# Designing a minibinder against a RelE/ParE family toxin

How can a helical protein grip a surface that mixes greasy side chains, exposed backbone and charges of both signs? That is the problem posed by this site, made of strands, loops and helices, on a bacterial type II toxin-antitoxin system RelE/ParE family toxin.

Target sequence: MTTYRAEYTPLFEKNLKRYRSMRRQIRREIGRVLQDPYAGTERLGKVPGGKDLRGCRSIRVTRNFRIIFVICEECRRIPECKFCFCEGLPDETVIFLTVGPHERAYAVREEPLEYAVAS

Starting 90-residue binder: NDREFIREVFLKAFEELLRILEEYGIPEEISRKFRGKFIEKTMKIVKKYRKLFSKYSPDDKEAYEKIRKMLKKEIEKFMKELEKLISKHA

Here is the predicted structure of the unmutated complex.
Amino acid sequence: MTTYRAEYTPLFEKNLKRYRSMRRQIRREIGRVLQDPYAGTERLGKVPGGKDLRGCRSIRVTRNFRIIFVICEECRRIPECKFCFCEGLPDETVIFLTVGPHERAYAVREEPLEYAVAS
Amino acid sequence: NDREFIREVFLKAFEELLRILEEYGIPEEISRKFRGKFIEKTMKIVKKYRKLFSKYSPDDKEAYEKIRKMLKKEIEKFMKELEKLISKHA
């Protein structure tokens, strides 16, 4: 079984610093995702009143804390996915988009995922 | 097709980025930040060029070839700028 490669957006890095007290727990869940990003993770959709996260996945760090990520080969196959950064990365790569409280991870107003296509 | 072209261009650019980071001996902590910058820029460029390709019929080979050349040039410019920044950490 091949361990996935990890890449991190600047937003994820910013939030990792912001939530220092959760760092150990966040790193543990990163490790789980990299061993098998399809196992025990939730596919995301269009959040009512919030972000369109189709093509992304999440994993719970705690009851109220989530990591949002994409699997590059999966994201490329989903036409509705507005996060097109996987075009420049190989298969078996996970891109960690953001981490934070459930409300902030899914909310458009507080932590926008600026990588969405605006056309 | 244009998605496969875009993918190929950026995969080659990412491989080049990894070679540059290794050549300059950049520590993983800093390399990770440069890879993140590459990812962020890739999203903006891909968005721009997918929109640009969509303005023309796939049968308009002249327009498509011009757009492909523009994409390659923009990536080359970005990679040169990025290597310049990386060299400052060497």
């Amino acid at each position: 079984m091949t361990t996935y490669r990890a890449e991190y957006t600047p937003l994820f890095e910013k939030n990792l610093k912001r939530y220092r007290s959760m760092r150990r727990q966040i790193r543990r869940e990163i490790g789980r995702v990299l061993q098998d990003p399809y196992a025990g993770t939730e596919r995301l959709g269009k959040v009512p009143g919030g972000k369109d996260l189709r093509g992304c996945r999440s994993i719970r760090v705690t009851r109220n804390f989530r990591i949002i990520f994409v699997i590059c080969e999966e994201c490329r196959r989903i036409p509705e996915c507005k996060f097109c950064f996987c075009e420049g990365l190989p298969d078996e790569t996970v891109i960690f988009l953001t981490v934070g409280p459930h409300e902030r991870a899914y909310a458009v107003r507080e932590e926008p995922l600026e990588y969405a296509v605006a056309s | 097709n244009d998605r496969e072209f875009i993918r190929e261009v950026f995969l080659k650019a990412f491989e080049e980025l990894l070679r540059i980071l290794e050549e300059y001996g950049i520590p993983e902590e800093i390399s990770r930040k440069f890879r993140g910058k590459f990812i962020e820029k890739t999203m903006k460029i891909v968005k721009k060029y997918r929109k640009l390709f969509s303005k023309y019929s796939p049968d308009d080979k002249e327009a498509y070839e011009k757009i492909r050349k523009m994409l390659k040039k923009e990536i080359e410019k970005f990679m040169k700028e990025l290597e310049k920044l990386i060299s400052k950490h060497a």

All structures and binding effects here are computed estimates that await experimental confirmation. Each step mutates the baseline, the best binder so far, and is compared with it.

## Step 1: Isoleucine 39 to methionine, glutamate 40 to aspartate

In binder helix 2, Ile39 packs against target Glu7, Phe85 and Leu89, and Glu40 against Pro10. The pair is predicted to be neutral and is not kept. Met39 retains those partners and adds Ile95, while Asp40 shifts to Tyr115. A flexible hydrophobe apparently substitutes adequately for isoleucine.

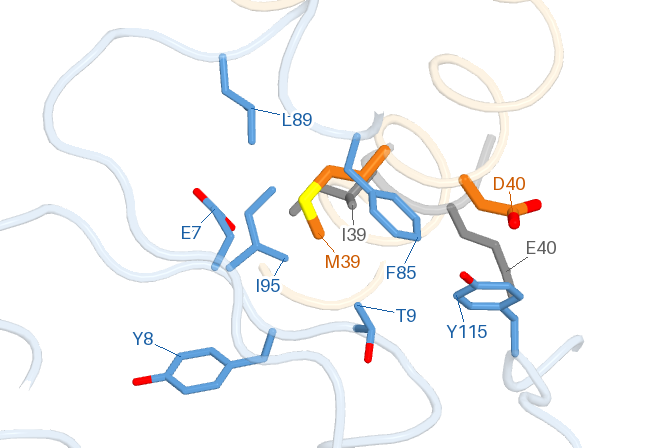
Isoleucine 39 to methionine and glutamate 40 to aspartate near target Phe85, Leu89 and Tyr115, with old side chains gray, new ones orange and target residues blue. These views use one predicted model apiece and draw its polar contacts as dashes; the description keeps to bonds found in a majority of the models.

## Step 2: Isoleucine 39 to tyrosine

Binder Ile39 again starts against target Glu7, Phe85 and Leu89. The mutation is predicted to be strongly deleterious and is dropped. No reliable complex emerges, perhaps because the rigid ring is too bulky.

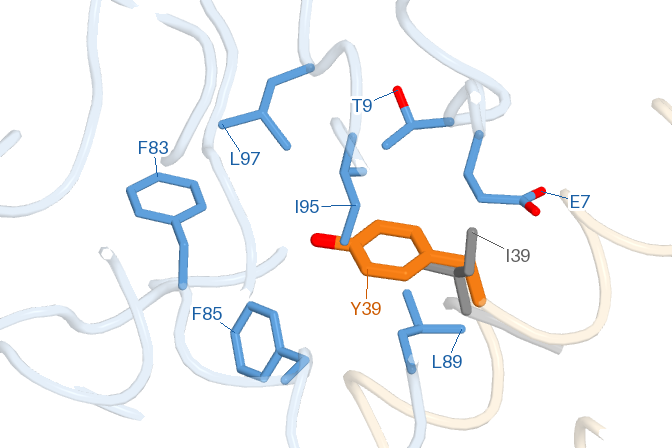
Isoleucine 39 to tyrosine near target Glu7, Phe85 and Leu89.

## Step 3: Phenylalanine 14 to lysine

Phe14, in binder helix 1, rests on target Leu89 and Pro90. Lysine is predicted to diminish binding sharply, so phenylalanine stays. The binder's placement becomes uncertain, plausibly because a charged chain covers this nonpolar patch poorly.

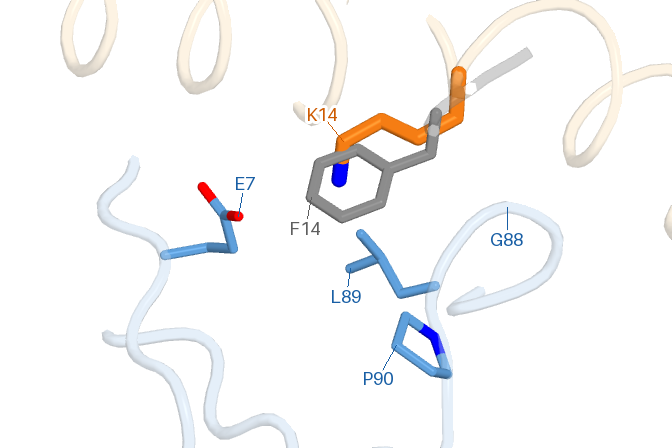
Phenylalanine 14 to lysine near target Leu89 and Pro90.

## Step 4: Valine 46 to arginine, arginine 50 to histidine

Both helix 2 residues meet target Glu87, Val46 by packing and Arg50 through a salt bridge. The predicted effect is neutral, and the baseline stands. Arg46 packs on Glu87, while His50 has no lasting partner. The bridge may be dispensable, or the relocated charge may compensate.

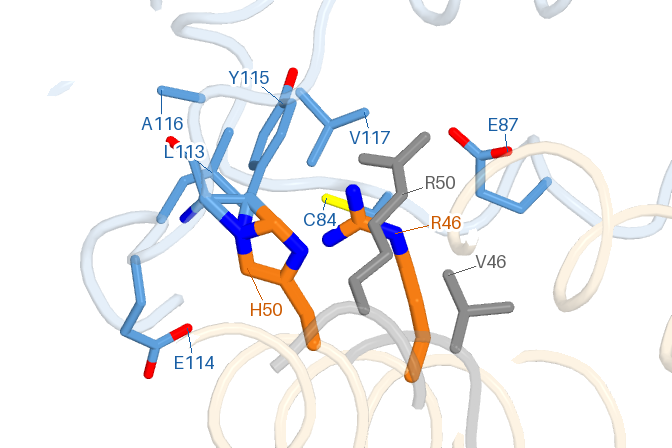
Valine 46 to arginine and arginine 50 to histidine near target Glu87.

## Step 5: Methionine 43 to tyrosine, glutamate 65 to arginine

Binder Met43, in helix 2, touches target Phe85, while Glu65, in helix 3, has no steady target partner. Together the mutations are predicted to be beneficial, and both enter the baseline. Tyr43 spreads across target Phe83, Cys84 and Phe85, and Arg65 remains unengaged. Broader packing is a plausible cause, although the charge reversal could also contribute.

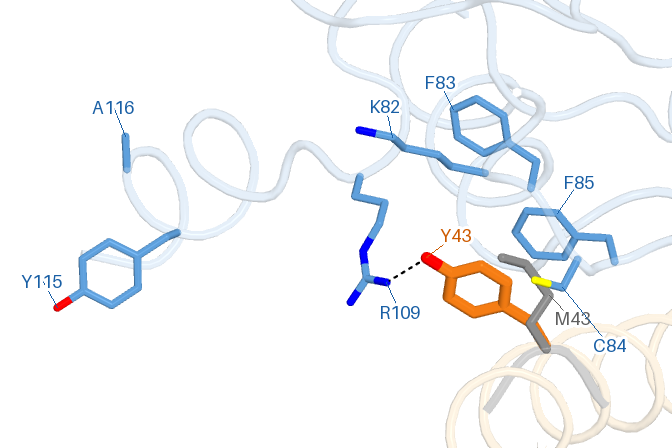
Methionine 43 to tyrosine near target Phe83, Cys84 and Phe85.

## Step 6: Arginine 7 to tyrosine, leucine 11 to proline

In helix 1, binder Arg7 lies against target Arg76, despite their like charges, and hydrogen-bonds to the Leu89 backbone. Binder Leu11 packs on Leu89. The pair is predicted to be highly deleterious and is discarded. No convincing pose remains. Proline may disrupt the helix, and tyrosine may poorly replace arginine's bonding.

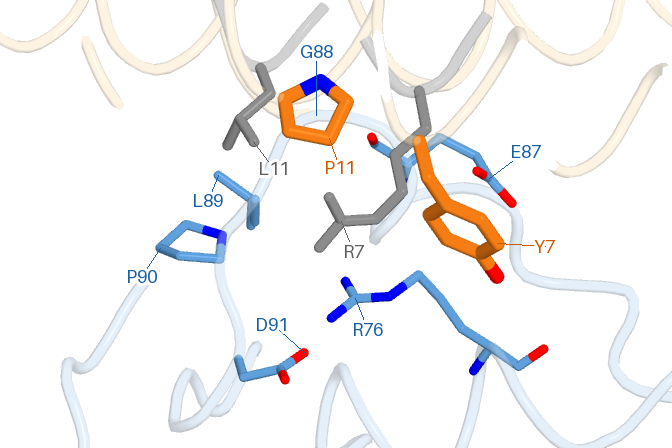
Arginine 7 to tyrosine and leucine 11 to proline, overlaid on the earlier pose near target Arg76 and Leu89.

## Step 7: Arginine 35 to glutamate, arginine 50 to glutamate

These helix 2 arginines form salt bridges with target Glu7 and Glu87, respectively. Reversing both charges is predicted to diminish binding greatly, so both arginines remain. The variant cannot be placed with confidence. Repulsion between acids is likely, though neither mutation can be blamed individually.

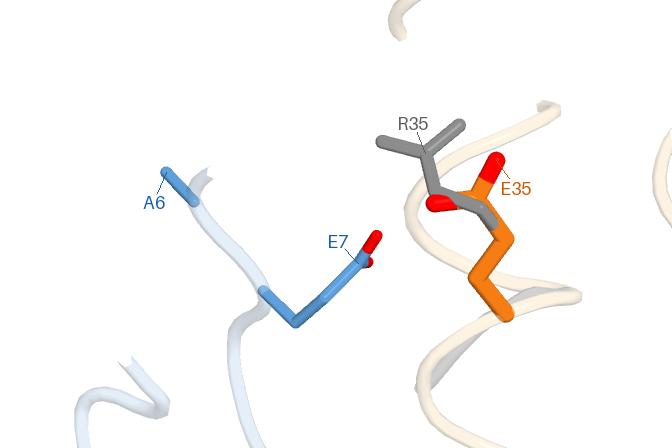
Arginine 35 to glutamate, overlaid on the earlier pose beside target Ala6 and Glu7.

## Step 8: Isoleucine 39 to valine

In this baseline, binder Ile39 contacts target Glu7, Phe85, Leu89 and Ile95. Valine is predicted to be neutral and is not adopted. It keeps Phe85 and Ile95, suggesting that a somewhat smaller hydrophobe suffices.

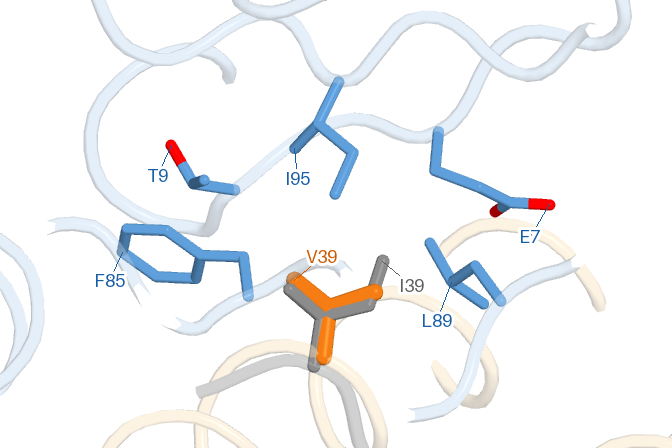
Isoleucine 39 to valine near target Phe85 and Ile95.

## Step 9: Arginine 7 to glutamate, isoleucine 39 to alanine

Binder Arg7 bonds to the target's Leu89 backbone, and Ile39 occupies the patch around Phe85. A strongly deleterious effect is predicted, and neither mutation is kept. The docking is unreliable. Glutamate cannot donate arginine's hydrogen bond, and alanine may leave a gap.

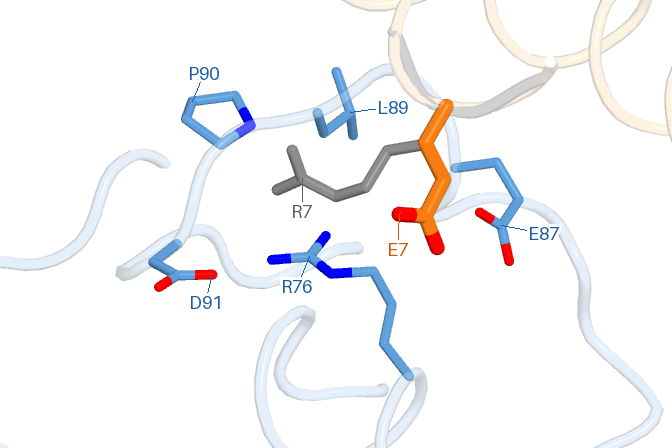
Arginine 7 to glutamate, overlaid on the earlier pose near target Arg76, Glu87 and Asp91.

## Step 10: Arginine 7 to valine, arginine 35 to tyrosine

Binder Arg7 meets target Arg76 and Leu89, while Arg35 pairs with target Glu7. These mutations are predicted to diminish binding severely and are set aside. No dependable arrangement is found, possibly because both helices lose polar anchors.

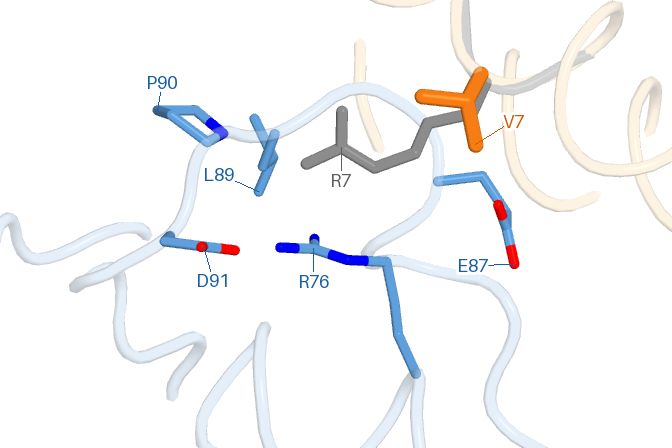
Arginine 7 to valine, overlaid on the earlier pose near target Arg76 and Leu89.

## Step 11: Phenylalanine 10 to lysine

Phe10, in binder helix 1, only grazes target Glu87 and Gly88. Lysine is predicted to be very deleterious, leaving the baseline unchanged. It brushes Cys84 and Phe85 instead, while binder Arg7 loses its Leu89 hydrogen bond. A charge here may unsettle the fit against the loop.

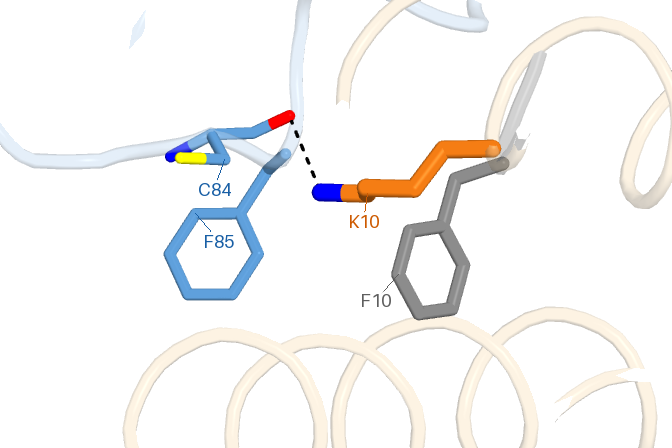
Phenylalanine 10 to lysine near target Cys84 and Phe85, with the old binder overlaid on the new pose.

## Step 12: Phenylalanine 10 to leucine

Binder Phe10 still makes only glancing contact with target Glu87 and Gly88. Leucine is predicted to boost binding and joins the baseline. It packs on Gly88, while binder Arg7 gains packing on Glu87 and Tyr43 reaches Glu110 and Glu111. A smaller hydrophobe probably seats the helix better.

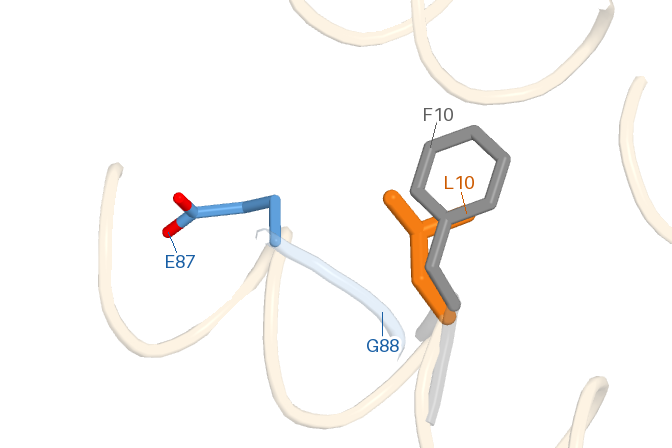
Phenylalanine 10 to leucine beside target Glu87 and Gly88.

## Step 13: Arginine 32 to lysine, tyrosine 43 to histidine

In helix 2, binder Arg32 packs on target Tyr8 and forms a salt bridge with Glu13. Binder Tyr43 spans Phe83 to Phe85 and Glu110 to Pro112. The pair is predicted to be deleterious and is not retained. Lys32 preserves its partners but approaches target Arg27, while His43 meets only Phe85 and the Cys84 backbone. Repulsion, reduced packing or both could be responsible.

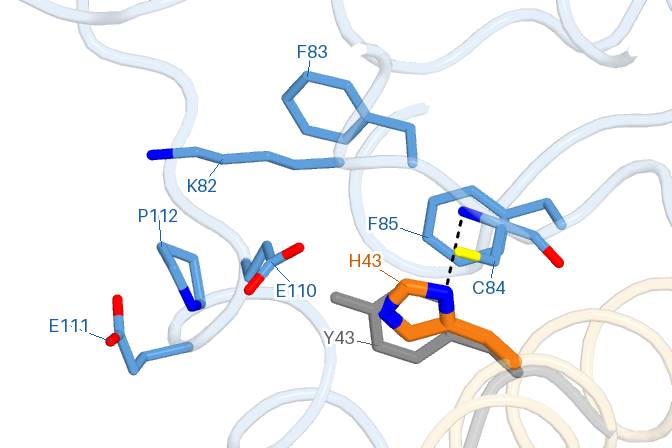
Tyrosine 43 to histidine near target Cys84, Phe85 and Glu110.

## Step 14: Phenylalanine 14 to isoleucine

Binder Phe14 covers target Leu89 and Pro90. Isoleucine is predicted to diminish binding steeply and is rejected. It merely skims Gly88 and Leu89. Since lysine also fares badly, the ring's reach and shape probably matter, beyond hydrophobicity alone.

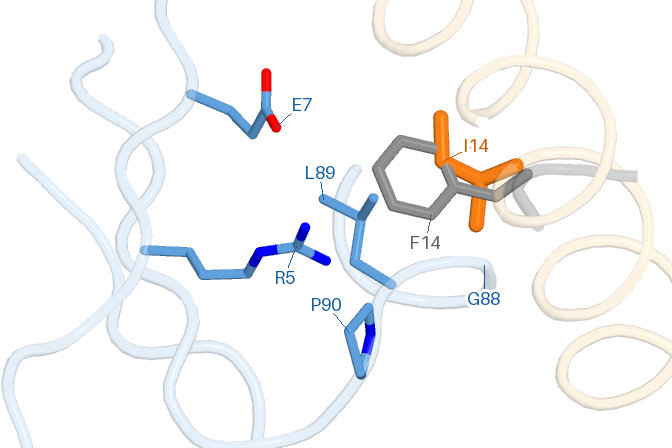
Phenylalanine 14 to isoleucine near target Gly88, Leu89 and Pro90.

## Step 15: Arginine 7 to methionine

Binder Arg7 now packs on target Arg76 and Glu87 and hydrogen-bonds to the backbones of Glu87 and Leu89. Methionine is predicted to be strongly deleterious, so arginine stays. Met7 preserves the packing but loses the hydrogen bonds. This single mutation suggests that arginine's polar head is worth the nearby like charge.

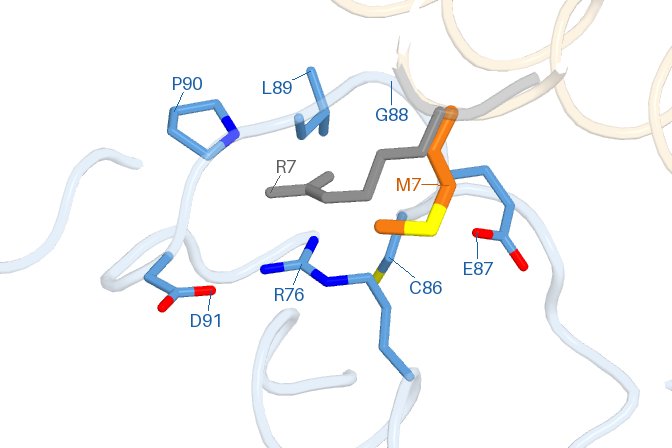
Arginine 7 to methionine near target Arg76, Glu87 and Leu89.

## Step 16: Leucine 18 to glutamate

Leu18, in binder helix 1, makes marginal contact with target Arg5. Glutamate is predicted to be beneficial and is carried forward. It forms a salt bridge with Arg5, while binder Arg3 and Arg7 gain bridges to Glu87 and Asp91, respectively. Complementary charge likely suits this strand better than a hydrophobe.

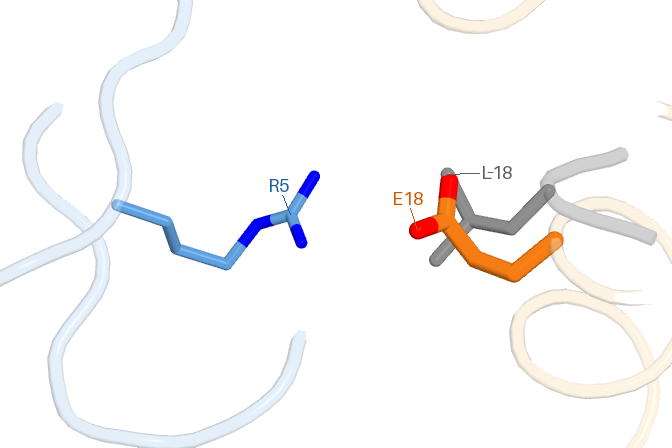
Leucine 18 to glutamate beside target Arg5.

## Step 17: Glutamate 15 to tyrosine, valine 46 to asparagine

Binder Glu15, in helix 1, has no stable target contact, and Val46 packs on target Glu87. The pair is predicted to boost binding, and both mutations are kept. Tyr15 lightly touches target Arg5 and Pro90, Asn46 stays on Glu87, and binder Arg50 loses its salt bridge. These contacts do not clearly explain the gain.

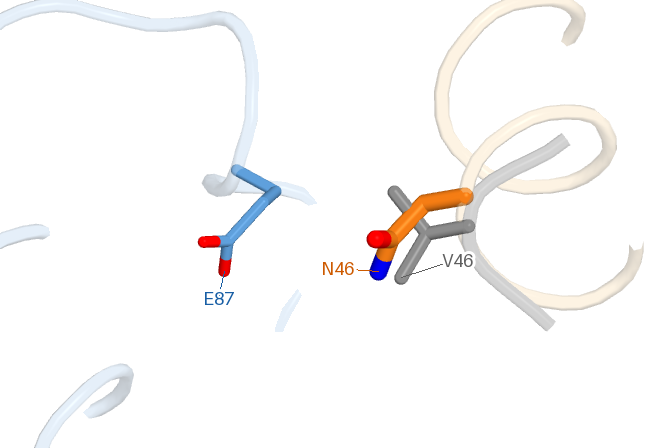
Valine 46 to asparagine beside target Glu87.

## The resulting design

The best binder overall carries Leu10, Tyr15, Glu18, Tyr43, Asn46 and Arg65. It is predicted to bind far better than the starting design, with a confidently modelled interface.

Final sequence: NDREFIREVLLKAFYELERILEEYGIPEEISRKFRGKFIEKTYKINKKYRKLFSKYSPDDKEAYRKIRKMLKKEIEKFMKELEKLISKHA

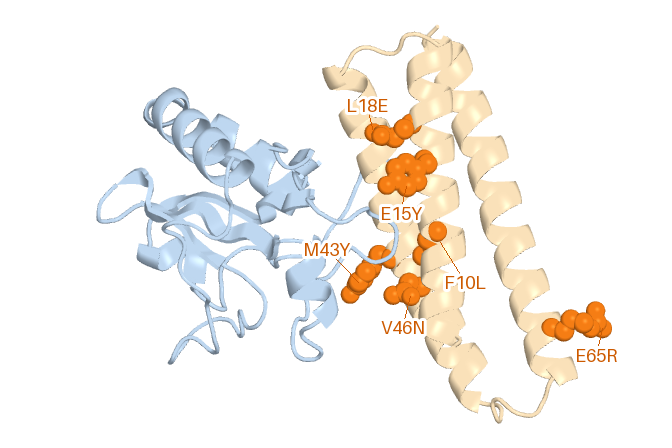
The final complex, with the target pale blue, the binder pale orange and mutated side chains as orange spheres.

## What this target wants from a binder

Along helix 1, the predictions favor Arg7 bonding to the target's Glu87 and Leu89 backbones, a compact hydrophobe at position 10 against Gly88, Phe14 over Leu89 and Pro90, and glutamate at 18 facing Arg5. Binder Arg3 and Leu11 also make contacts, but neither is tested alone.

Along helix 2, they favor a medium-sized, nonaromatic hydrophobe at 39. Evidence from paired mutations supports tyrosine at 43 against target Cys84 and Phe85, and arginines at 32 and 35 facing target Glu13 and Glu7. Position 46 accepts varied side chains, and the Arg50 salt bridge appears optional.

The predictions argue against replacing binder Arg7 or Phe14, or placing lysine at 10 or tyrosine at 39. Proline at 11 and acids at 35 and 50 also look risky, although each is tested only alongside another mutation.